Editing a minibinder against a bacterial pyrophosphokinase

The target is 2-amino-4-hydroxy-6-hydroxymethyldihydropteridine pyrophosphokinase from Nitrobacteraceae, possibly a single domain of it: MASVLIALGGNIGDVRDTFRRAISNICGMTQAALIARSSDYATAPVGGVPQDDYVNAVIEIETELDPHALLFTLHRIEQKFGRNRVAETRWGPRGLDLDMIAYDDVVIAKPELTLPHPRATERAFVLVPLAEIAPDREIAGMTVADWLKQVRTNDIRKLPGLN

The starting design is a 68-residue minibinder: SRRRRRGMSDAEYRERVADLIEQIEFLIEVLEEIENSPDPNSPESRSMFARFLALLISKARELIELLQ

Predicted complex (target, then binder):
């Protein structure tokens, strides 16, 4: 069994319901136990262009899938919830983004899969929810809590639980 | 049809059934995609197909149990 940290993101439609369904599919499709699920967090849009807030969450799962099989599965789930099946090709819908942050302490440096995720430690919208569930987890040589001290978080707010 | 005896509300039961159906439909799509891939007989494709097929069977059994 491997411990895996996965980031969820989205800003189209009912994102919180999408996250609930996506997490159910992740666990069901990877035969994973859900170990922890962060709150949902909203990030205000940057710049002058009006758009919905981004919503982010992080989960920890335990799975027997290897990193590449897990990546394949996450990509399929991402497509299921993020695909625009309509002929309208404005810009690709971003109903769901799934990123593997870490898979145990495994290091992979390939174009299709880089672990730990190369930008997770620079992103407050990943670090804030991740610190809620795993502040002492080491990623790329420092704890999540220590990485969090190095980013600005003033545009991120915790959403209330859905229950 | 009967609900399971674990004290599940009607709403919880319906949501669990809906989630299982969604997962089963998704598994069927994944199996079809592997079969139609450029290299469906590679050891990797065969291993993934077997894994997802076993999971589909398990989910189908779980659904049947819920509907009893």
């Amino acid at each position: 069994m491997a411990s895996v940290l996965i980031a969820l993101g989205g800003n189209i439609g009912d994102v919180r319901d999408t996250f609930r369904r996506a997490i159910s599919n992740i666990c069901g499709m990877t035969q994973a136990a859900l170990i922890a699920r962060s709150s949902d967090y909203a990030t205000a849009p940057v710049g002058g262009v009006p758009q919905d807030d981004y919503v982010n969450a992080v989960i920890e799962i335990e799975t027997e899938l290897d990193p590449h099989a897990l990546l394949f599965t996450l990509h399929r789930i991402e497509q299921k919830f993020g695909r625009n099946r309509v002929a309208e090709t404005r810009w690709g819908p971003r109903g769901l983004d799934l990123d593997m942050i870490a898979y145990d302490d495994v290091v992979i440096a390939k174009p299709e899969l880089t672990l730990p995720h190369p930008r997770a430690t620079e992103r407050a919208f990943v670090l804030v929810p991740l610190a809620e569930i795993a502040p002492d987890r080491e990623i790329a040589g420092m704890t999540v809590a220590d990485w969090l001290k190095q980013v600005r978080t003033n545009d991120i707010r915790k959403l209330p639980g859905l229950n | 049809s009967r609900r399971r005896r674990r004290g599940m509300s009607d709403a919880e039961y319906r949501e669990r059934v809906a989630d299982l159906i969604e997962q089963i439909e998704f598994l069927i799509e994944v199996l079809e995609e592997i079969e139609n891939s450029p290299d469906p007989n590679s050891p990797e494709s065969r291993s993934m197909f077997a894994r997802f097929l076993a999971l589909l069977i398990s989910k189908a059994r779980e659904l049947i149990e819920l509907l009893q």

The binder starts with two helices laid against a mostly helical face of the target. On its first helix, Glu15 and Asp19 form salt bridges with target Arg20, Glu22 pairs with target Arg21, and Glu33 with target Arg76. Between these charges, binder Phe26, Leu27 and Val30 cover a patch that includes target Met29, Phe72 and Ile77. The second helix brings Met48, Phe52 and Leu55 to the same area.

The structures and binding outcomes described here all come from computation, and none has been measured. Each trial edits the template, meaning the best design so far, and is compared with it.

1. Is E22H something I'd regret ordering? Probably, since predicted binding gets worse. In the template, Glu22 on the first helix forms a salt bridge with target Arg21, hydrogen-bonds to target Asn25 and rests against target Lys80. With histidine there, the binder cannot be placed reliably on the target. A mostly neutral ring is plausibly a poor substitute for a carboxylate between two basic side chains. The starting design remains the template.

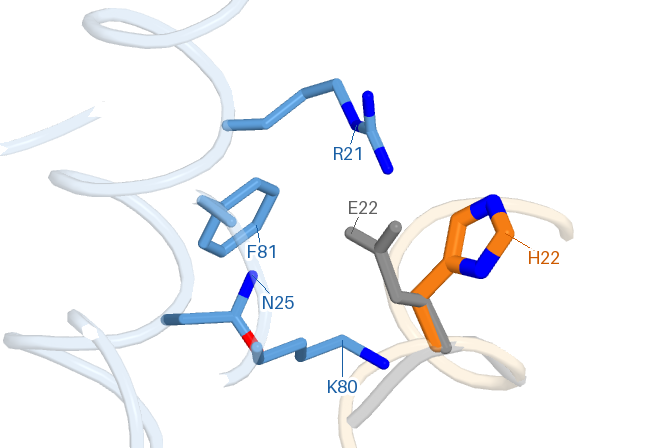
E22H laid onto the template's pose, with the old side chain in gray, the new one in orange, and target Arg21, Asn25, Lys80 and Phe81 in blue. Throughout, dashed lines are the polar contacts of just the one model drawn; the text follows the consensus of the predictions, so the two can differ.

2. Does the E22A variant show enhanced affinity over the template? No, its predicted affinity is diminished. Alanine has neither the charge nor the reach that binder Glu22 uses to engage target Arg21, Asn25 and Lys80, and no dependable pose emerges. Since a small residue and a bulky one both do worse, the loss of the carboxylate is a likelier cause than crowding. Glu22 stays.

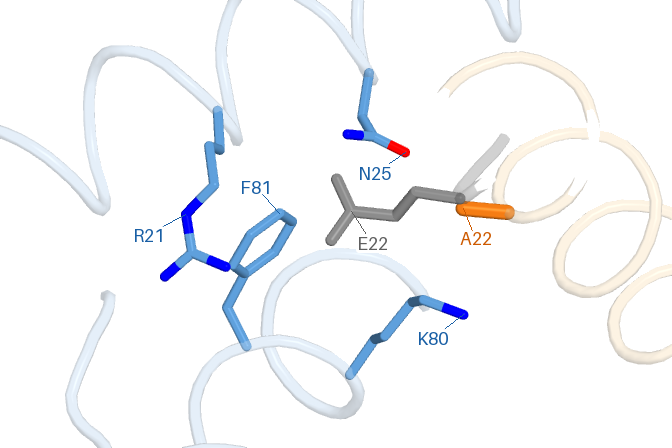
E22A in close-up, with target Arg21, Asn25, Lys80 and Phe81.

3. Should Q23G be avoided? Yes, modelled binding drops. Gln23, on the binder's first helix, hydrogen-bonds to both the backbone and the side chain of target Ser24. Glycine has no side chain to make those bonds, and its flexibility tends to destabilize a helix. Either effect could contribute, but the variant's position on the target is too uncertain to tell them apart. The edit is dropped.

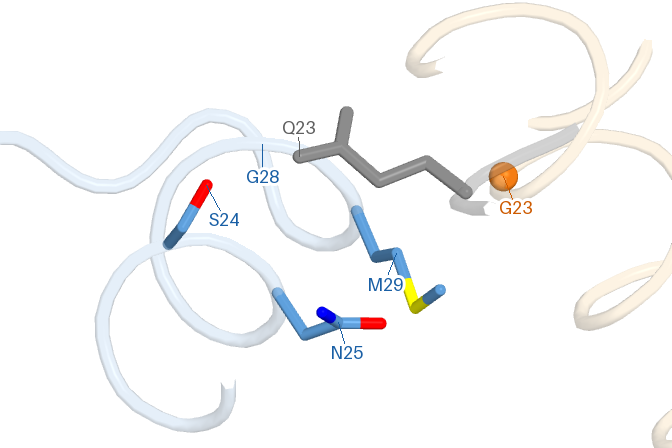
Q23G beside target Ser24, Asn25, Gly28 and Met29.

4. If you tried E33D, what would you anticipate for binding? Essentially no change is predicted. Glu33, further along the binder's first helix, lies against target Arg76 and forms a salt bridge with it. Aspartate is one methylene shorter but keeps both interactions, perhaps because the long, flexible arginine can make up the difference. The template keeps Glu33.

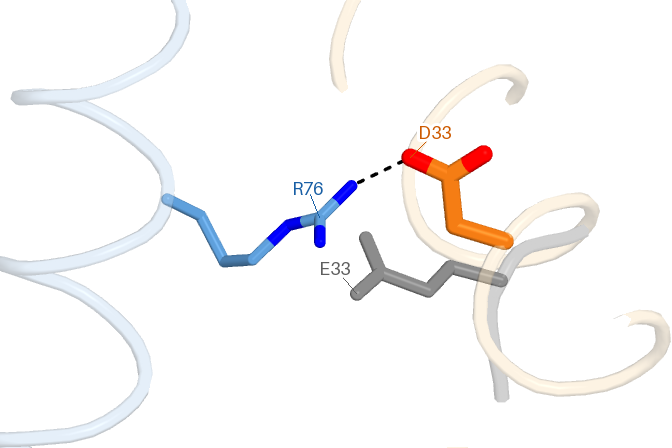
E33D next to target Arg76.

5. Does M48W impair binding to the target? Yes, binding is computed to weaken. Met48 on the binder's second helix sits against target Phe72, whereas the tryptophan variant settles into no trustworthy pose. Methionine can bend to follow the surface of an aromatic ring, and a broad, rigid indole may not fit the same space. Met48 is retained.

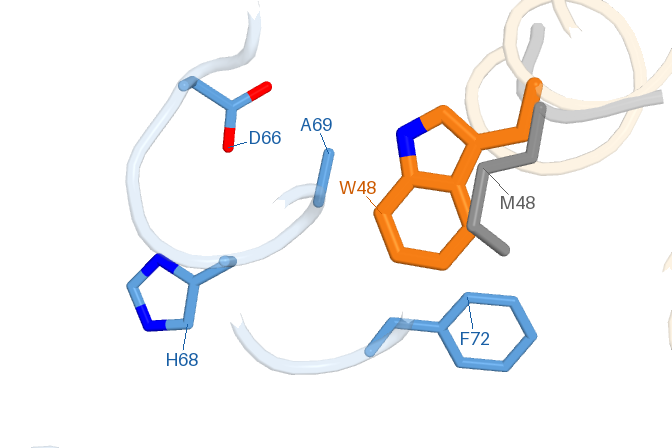
M48W with target Asp66, His68, Ala69 and Phe72.

6. Would I regret ordering R51Q? No, it improves predicted binding greatly. Arg51 on the binder's second helix simply leans on target Leu65, while glutamine hydrogen-bonds to both the backbone and the side chain of target Asp66 in the same loop. An amide can donate and accept hydrogen bonds, which probably suits this exposed stretch of chain. The whole binder also shifts. Its Glu15 and Asp19 lose their salt bridges to target Arg20, and its Glu22 trades target Arg21 for Lys80. Binder Gln23 now meets target Gly28, and binder Phe26 reaches target Thr73. The gain may therefore reflect the new seating as well as the new bonds. R51Q enters the template.

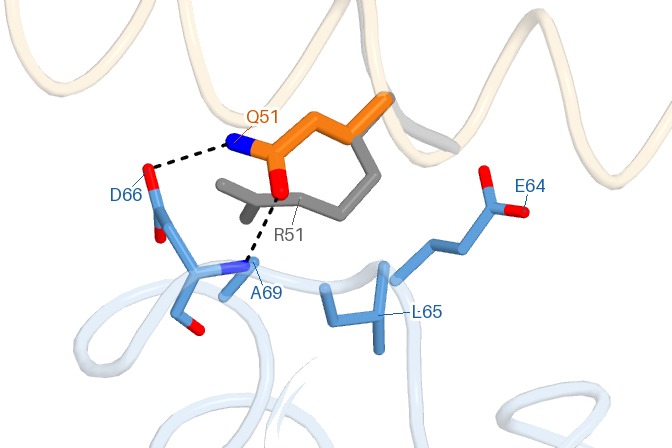
R51Q, with the earlier binder laid onto the variant's pose, near target Glu64, Leu65, Asp66 and Ala69.

7. Does E33N enhance affinity relative to this template? No, the modelled affinity is lower. Binder Glu33 now lies against target Phe72 and Arg76 and still forms its salt bridge with the arginine. Asparagine, short and neutral, only grazes target Arg76. Packing and charge pairing disappear together, so this trial alone cannot say which matters more. The edit is not kept.

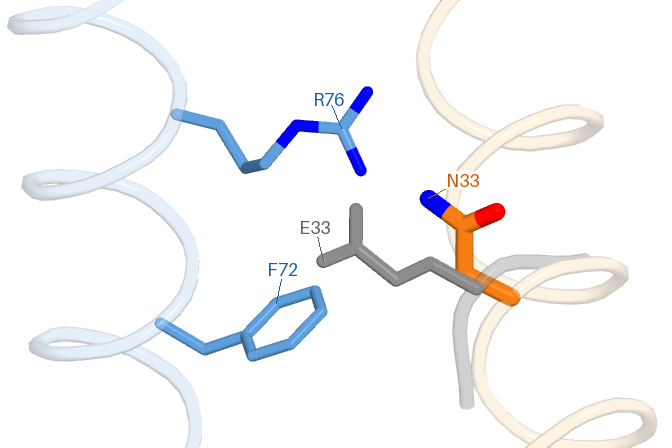
E33N alongside target Phe72 and Arg76.

8. Should E33R be avoided? Not necessarily, as it is predicted to be neutral. Arginine keeps the packing that binder Glu33 has with target Phe72 and Arg76, although the salt bridge gives way to two positive charges close together. Binder Phe52 also gains contact with target Leu65, which may offset some repulsion. Set beside asparagine, this suggests that staying in contact with target Arg76 counts for more than opposing its charge. The template is unchanged.

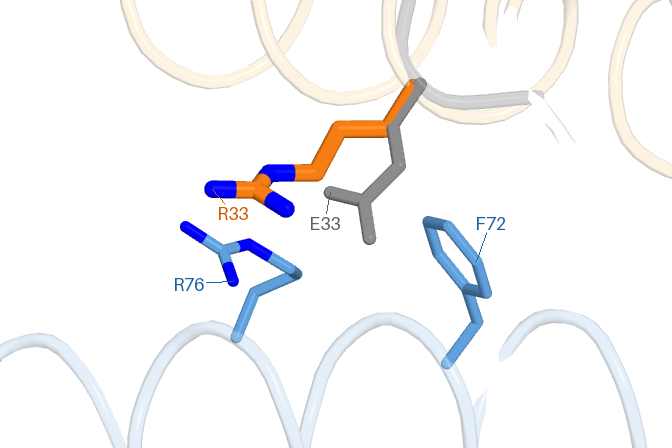
E33R alongside target Phe72 and Arg76.

9. What outcome would you anticipate from L55S? A steep decline in computed binding. Leu55 on the binder's second helix nestles among target Thr30, Gln31 and Leu65, spanning two separate stretches of the target chain. Serine reaches only Gln31, and elsewhere binder Glu33 stops packing against target Arg76. A small polar side chain probably leaves unfilled a space that leucine's hydrocarbon covers well. Leu55 stays.

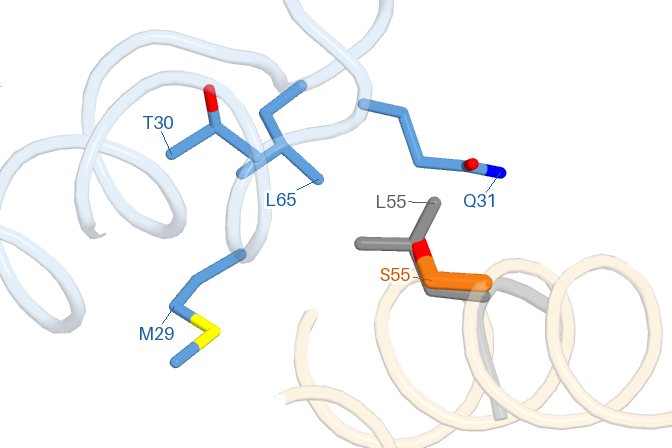
L55S among target Met29, Thr30, Gln31 and Leu65.

10. Does M48I impair binding? Yes, severely, according to the prediction. Binder Met48 touches target Ala69 and Phe72. Isoleucine keeps Ala69 and picks up target His68 but loses Phe72, and the packing of binder Glu33 against target Arg76 goes too. Both side chains are hydrophobic, so shape is the likely issue: neither the shorter, branched isoleucine nor the bulky tryptophan seems able to copy methionine's slender reach. The edit is discarded.

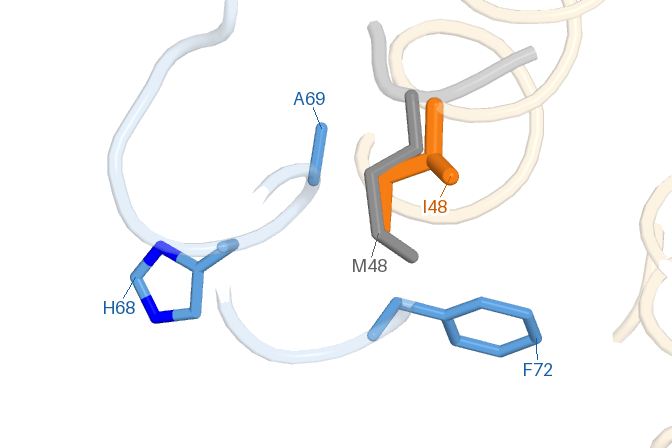
M48I with target His68, Ala69 and Phe72.

11. Is Q51L an order I'd regret? Probably, because predicted binding gets much worse. Leucine is close to glutamine in size, but its side chain cannot make the hydrogen bonds that link binder Gln51 to target Asp66. The variant has no reliable docking position. With both arginine and leucine faring far worse than glutamine, the amide's bonds look like an anchor for this pose. Gln51 is retained.

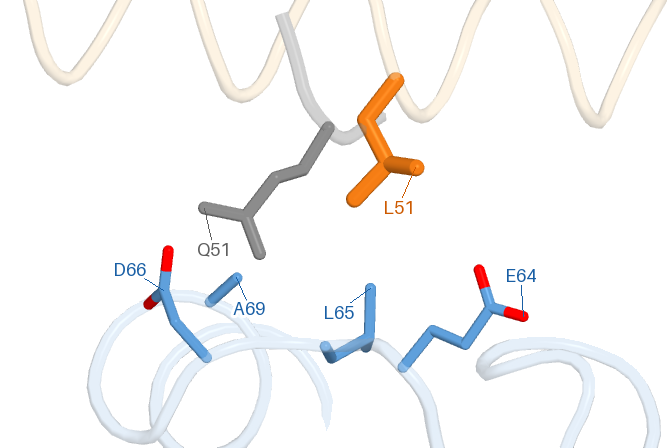
Q51L near target Glu64, Leu65, Asp66 and Ala69.

12. Does the F52Y variant show higher affinity than the template? No, its expected affinity is greatly diminished. Phe52 on the binder's second helix presses against target Ala69 and Phe72. Tyrosine adds only a hydroxyl, yet the arrangement of the complex becomes uncertain. One reasonable inference is that this nonpolar spot has no room or no hydrogen-bond partner for the extra group. Phe52 stays.

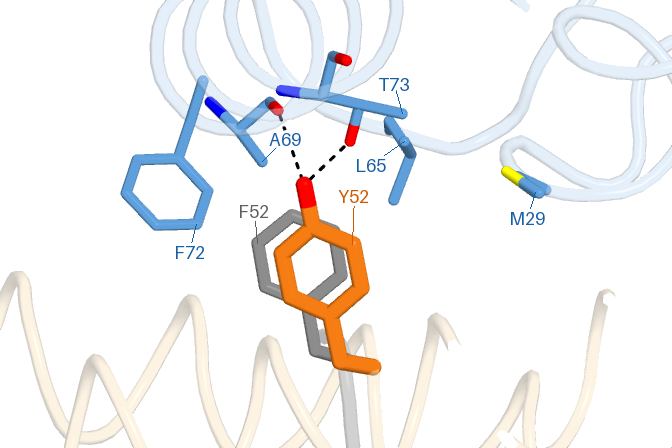
F52Y among target Met29, Leu65, Ala69, Phe72 and Thr73.

13. Is R3A an edit to avoid? Not necessarily, since modelled binding is about the same. Position 3 lies in a loop near the binder's amino terminus, and neither arginine nor alanine makes lasting contact with the target. Removing a charge outside the interface appears to matter little here, and the template keeps Arg3.

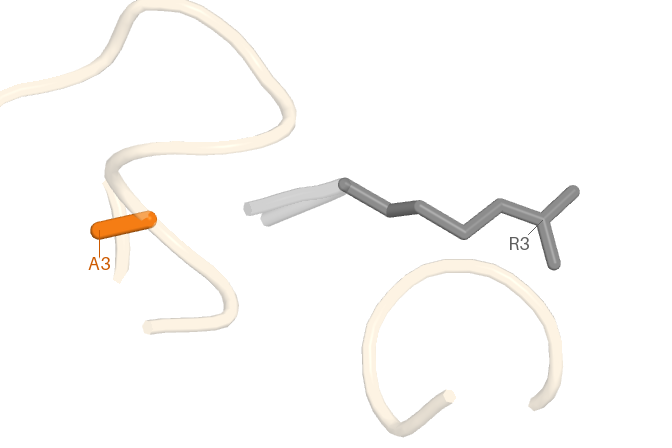
R3A, with the earlier binder laid onto the variant's pose and no target residue near enough to draw.

14. If you tried M48I and F52Y together, what would you anticipate? A large decline in predicted binding. Binder Met48 and Phe52 sit one helical turn apart and share target Ala69 and Phe72 as partners. With both replaced, no credible pose is found. Each edit is already very damaging alone, and there is no sign that one makes room for the other. Neither is carried forward.

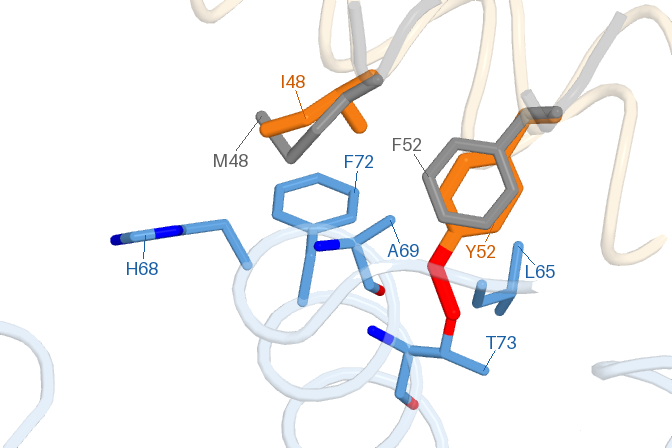
M48I and F52Y with target Leu65, His68, Ala69, Phe72 and Thr73.

15. Do L27W and E44I together impair binding? No, they improve it in the prediction. On the binder's first helix, Leu27 only brushes target Met29, whereas tryptophan lies against target Met29, Thr30 and Thr73 and hydrogen-bonds to the Met29 backbone. On the second helix, Glu44 has no stable partner, whereas isoleucine meets target His68. Elsewhere, binder Val30 gains contact with target Arg76, binder Ser47 hydrogen-bonds to target Asp66, and binder Lys59 reaches target Gln31, while binder Gln23 leaves target Gly28. Both new side chains plausibly cover underused surface, but neither is tried alone, so the credit cannot be divided. Both join the template.

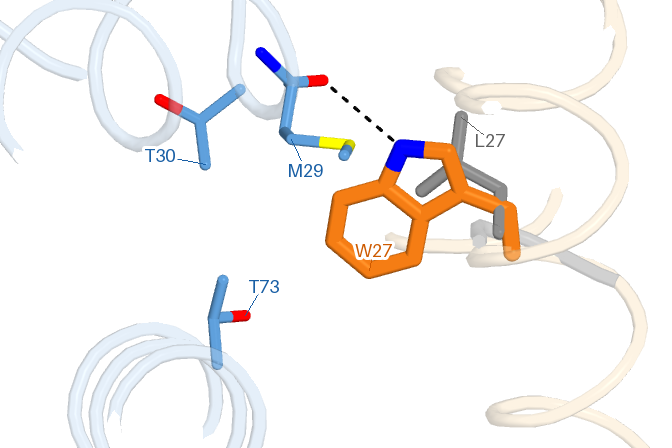
L27W beside target Met29, Thr30 and Thr73.

16. Would I regret ordering F26V with E33K? Very likely, as computed binding falls sharply. Phe26 on the binder's first helix spreads across target Met29, Thr73, Arg76 and Ile77, and the smaller valine retains only Met29. Binder Lys33 gives up glutamate's contact with target Phe72 and its salt bridge to target Arg76, leaving like charges near each other. Binder Trp27 also loses touch with target Thr30. The earlier tolerance of arginine at position 33 points toward the missing ring as the main cause, but lysine does not keep arginine's packing, so either edit may contribute. Both are dropped.

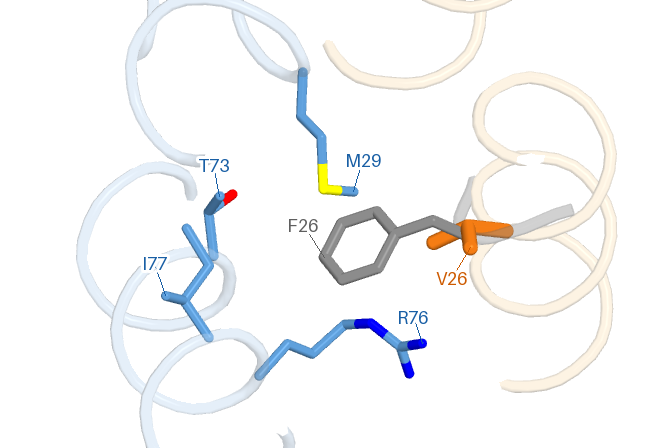
F26V with target Met29, Thr73, Arg76 and Ile77.

17. Does the K59H variant show enhanced affinity over the template? Yes, its predicted affinity is enhanced. Lys59 on the binder's second helix rests on target Met29 and Gln31 and hydrogen-bonds to the backbone of target Gly28. Histidine keeps that packing and moves the hydrogen bond to the backbone of target Met29, a residue that binder Glu22 now touches as well. The contacts change too little to explain the gain fully, though a compact ring may lose less freedom on binding than a long lysine. K59H enters the template.

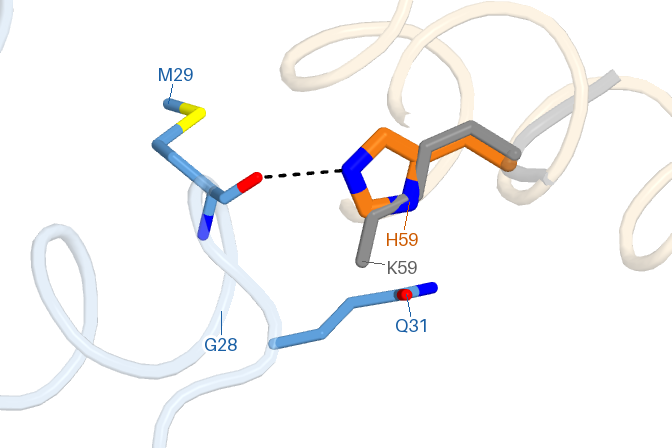
K59H near target Gly28, Met29 and Gln31.

18. Should E33M be avoided? Not necessarily, for its modelled effect is neutral. Methionine loses the salt bridge of binder Glu33 and its contact with target Phe72, but still lies along target Arg76. This fits the other single edits here: aspartate and arginine maintain that packing and are tolerated, while asparagine nearly loses it and does worse. The salt bridge itself seems dispensable. With nothing gained, Glu33 stays.

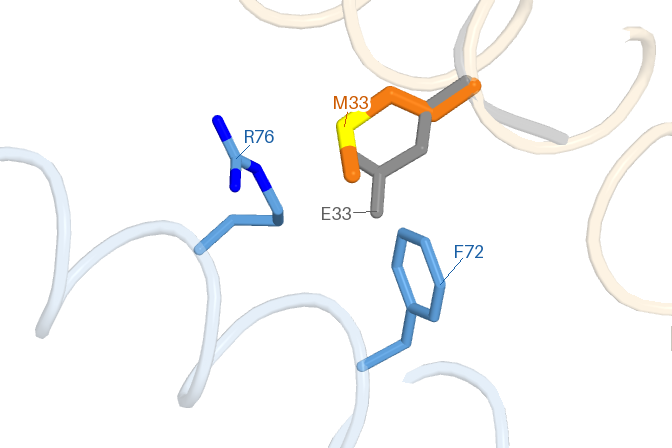
E33M alongside target Phe72 and Arg76.

The best design overall carries L27W, E44I, R51Q and K59H. It is predicted to bind far better than the starting design, and its interface is modelled with confidence.

Its sequence is: SRRRRRGMSDAEYRERVADLIEQIEFWIEVLEEIENSPDPNSPISRSMFAQFLALLISHARELIELLQ

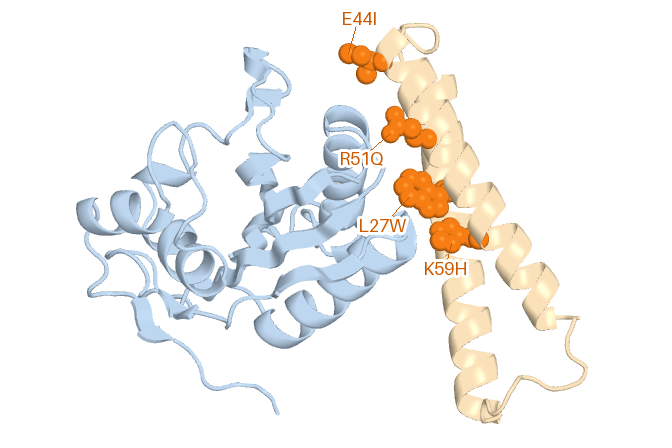
The whole final complex, with the target in pale blue, the binder in pale orange, and the side chains changed by L27W, E44I, R51Q and K59H as orange spheres.

What does this target want from a binder? The predictions favor a closely fitted hydrophobic center over target Met29, Leu65, Ala69, Phe72 and Thr73. On the binder's second helix, that means a flexible methionine at 48, a phenylalanine at 52 and a leucine at 55. They also favor the large rings of Phe26 and Trp27 on the binder's first helix, and binder Ile44 against target His68, although the evidence for these three comes only from paired edits.

Around that center, the predictions favor side chains that hydrogen-bond to the target's backbone, above all glutamine at binder position 51 for target Asp66, and also histidine at 59 for target Met29. Binder Glu22 and Gln23 are worth keeping, though they are tested only in the starting pose. Binder position 33 accepts acidic, basic or nonpolar side chains that stay against target Arg76, and position 3 appears to matter little. The changes to avoid in the binder, by these predictions, are tryptophan or isoleucine at 48, an added hydroxyl at 52, a small polar residue at 55, loss of the amide at 51, asparagine at 33, and valine at 26 combined with lysine at 33.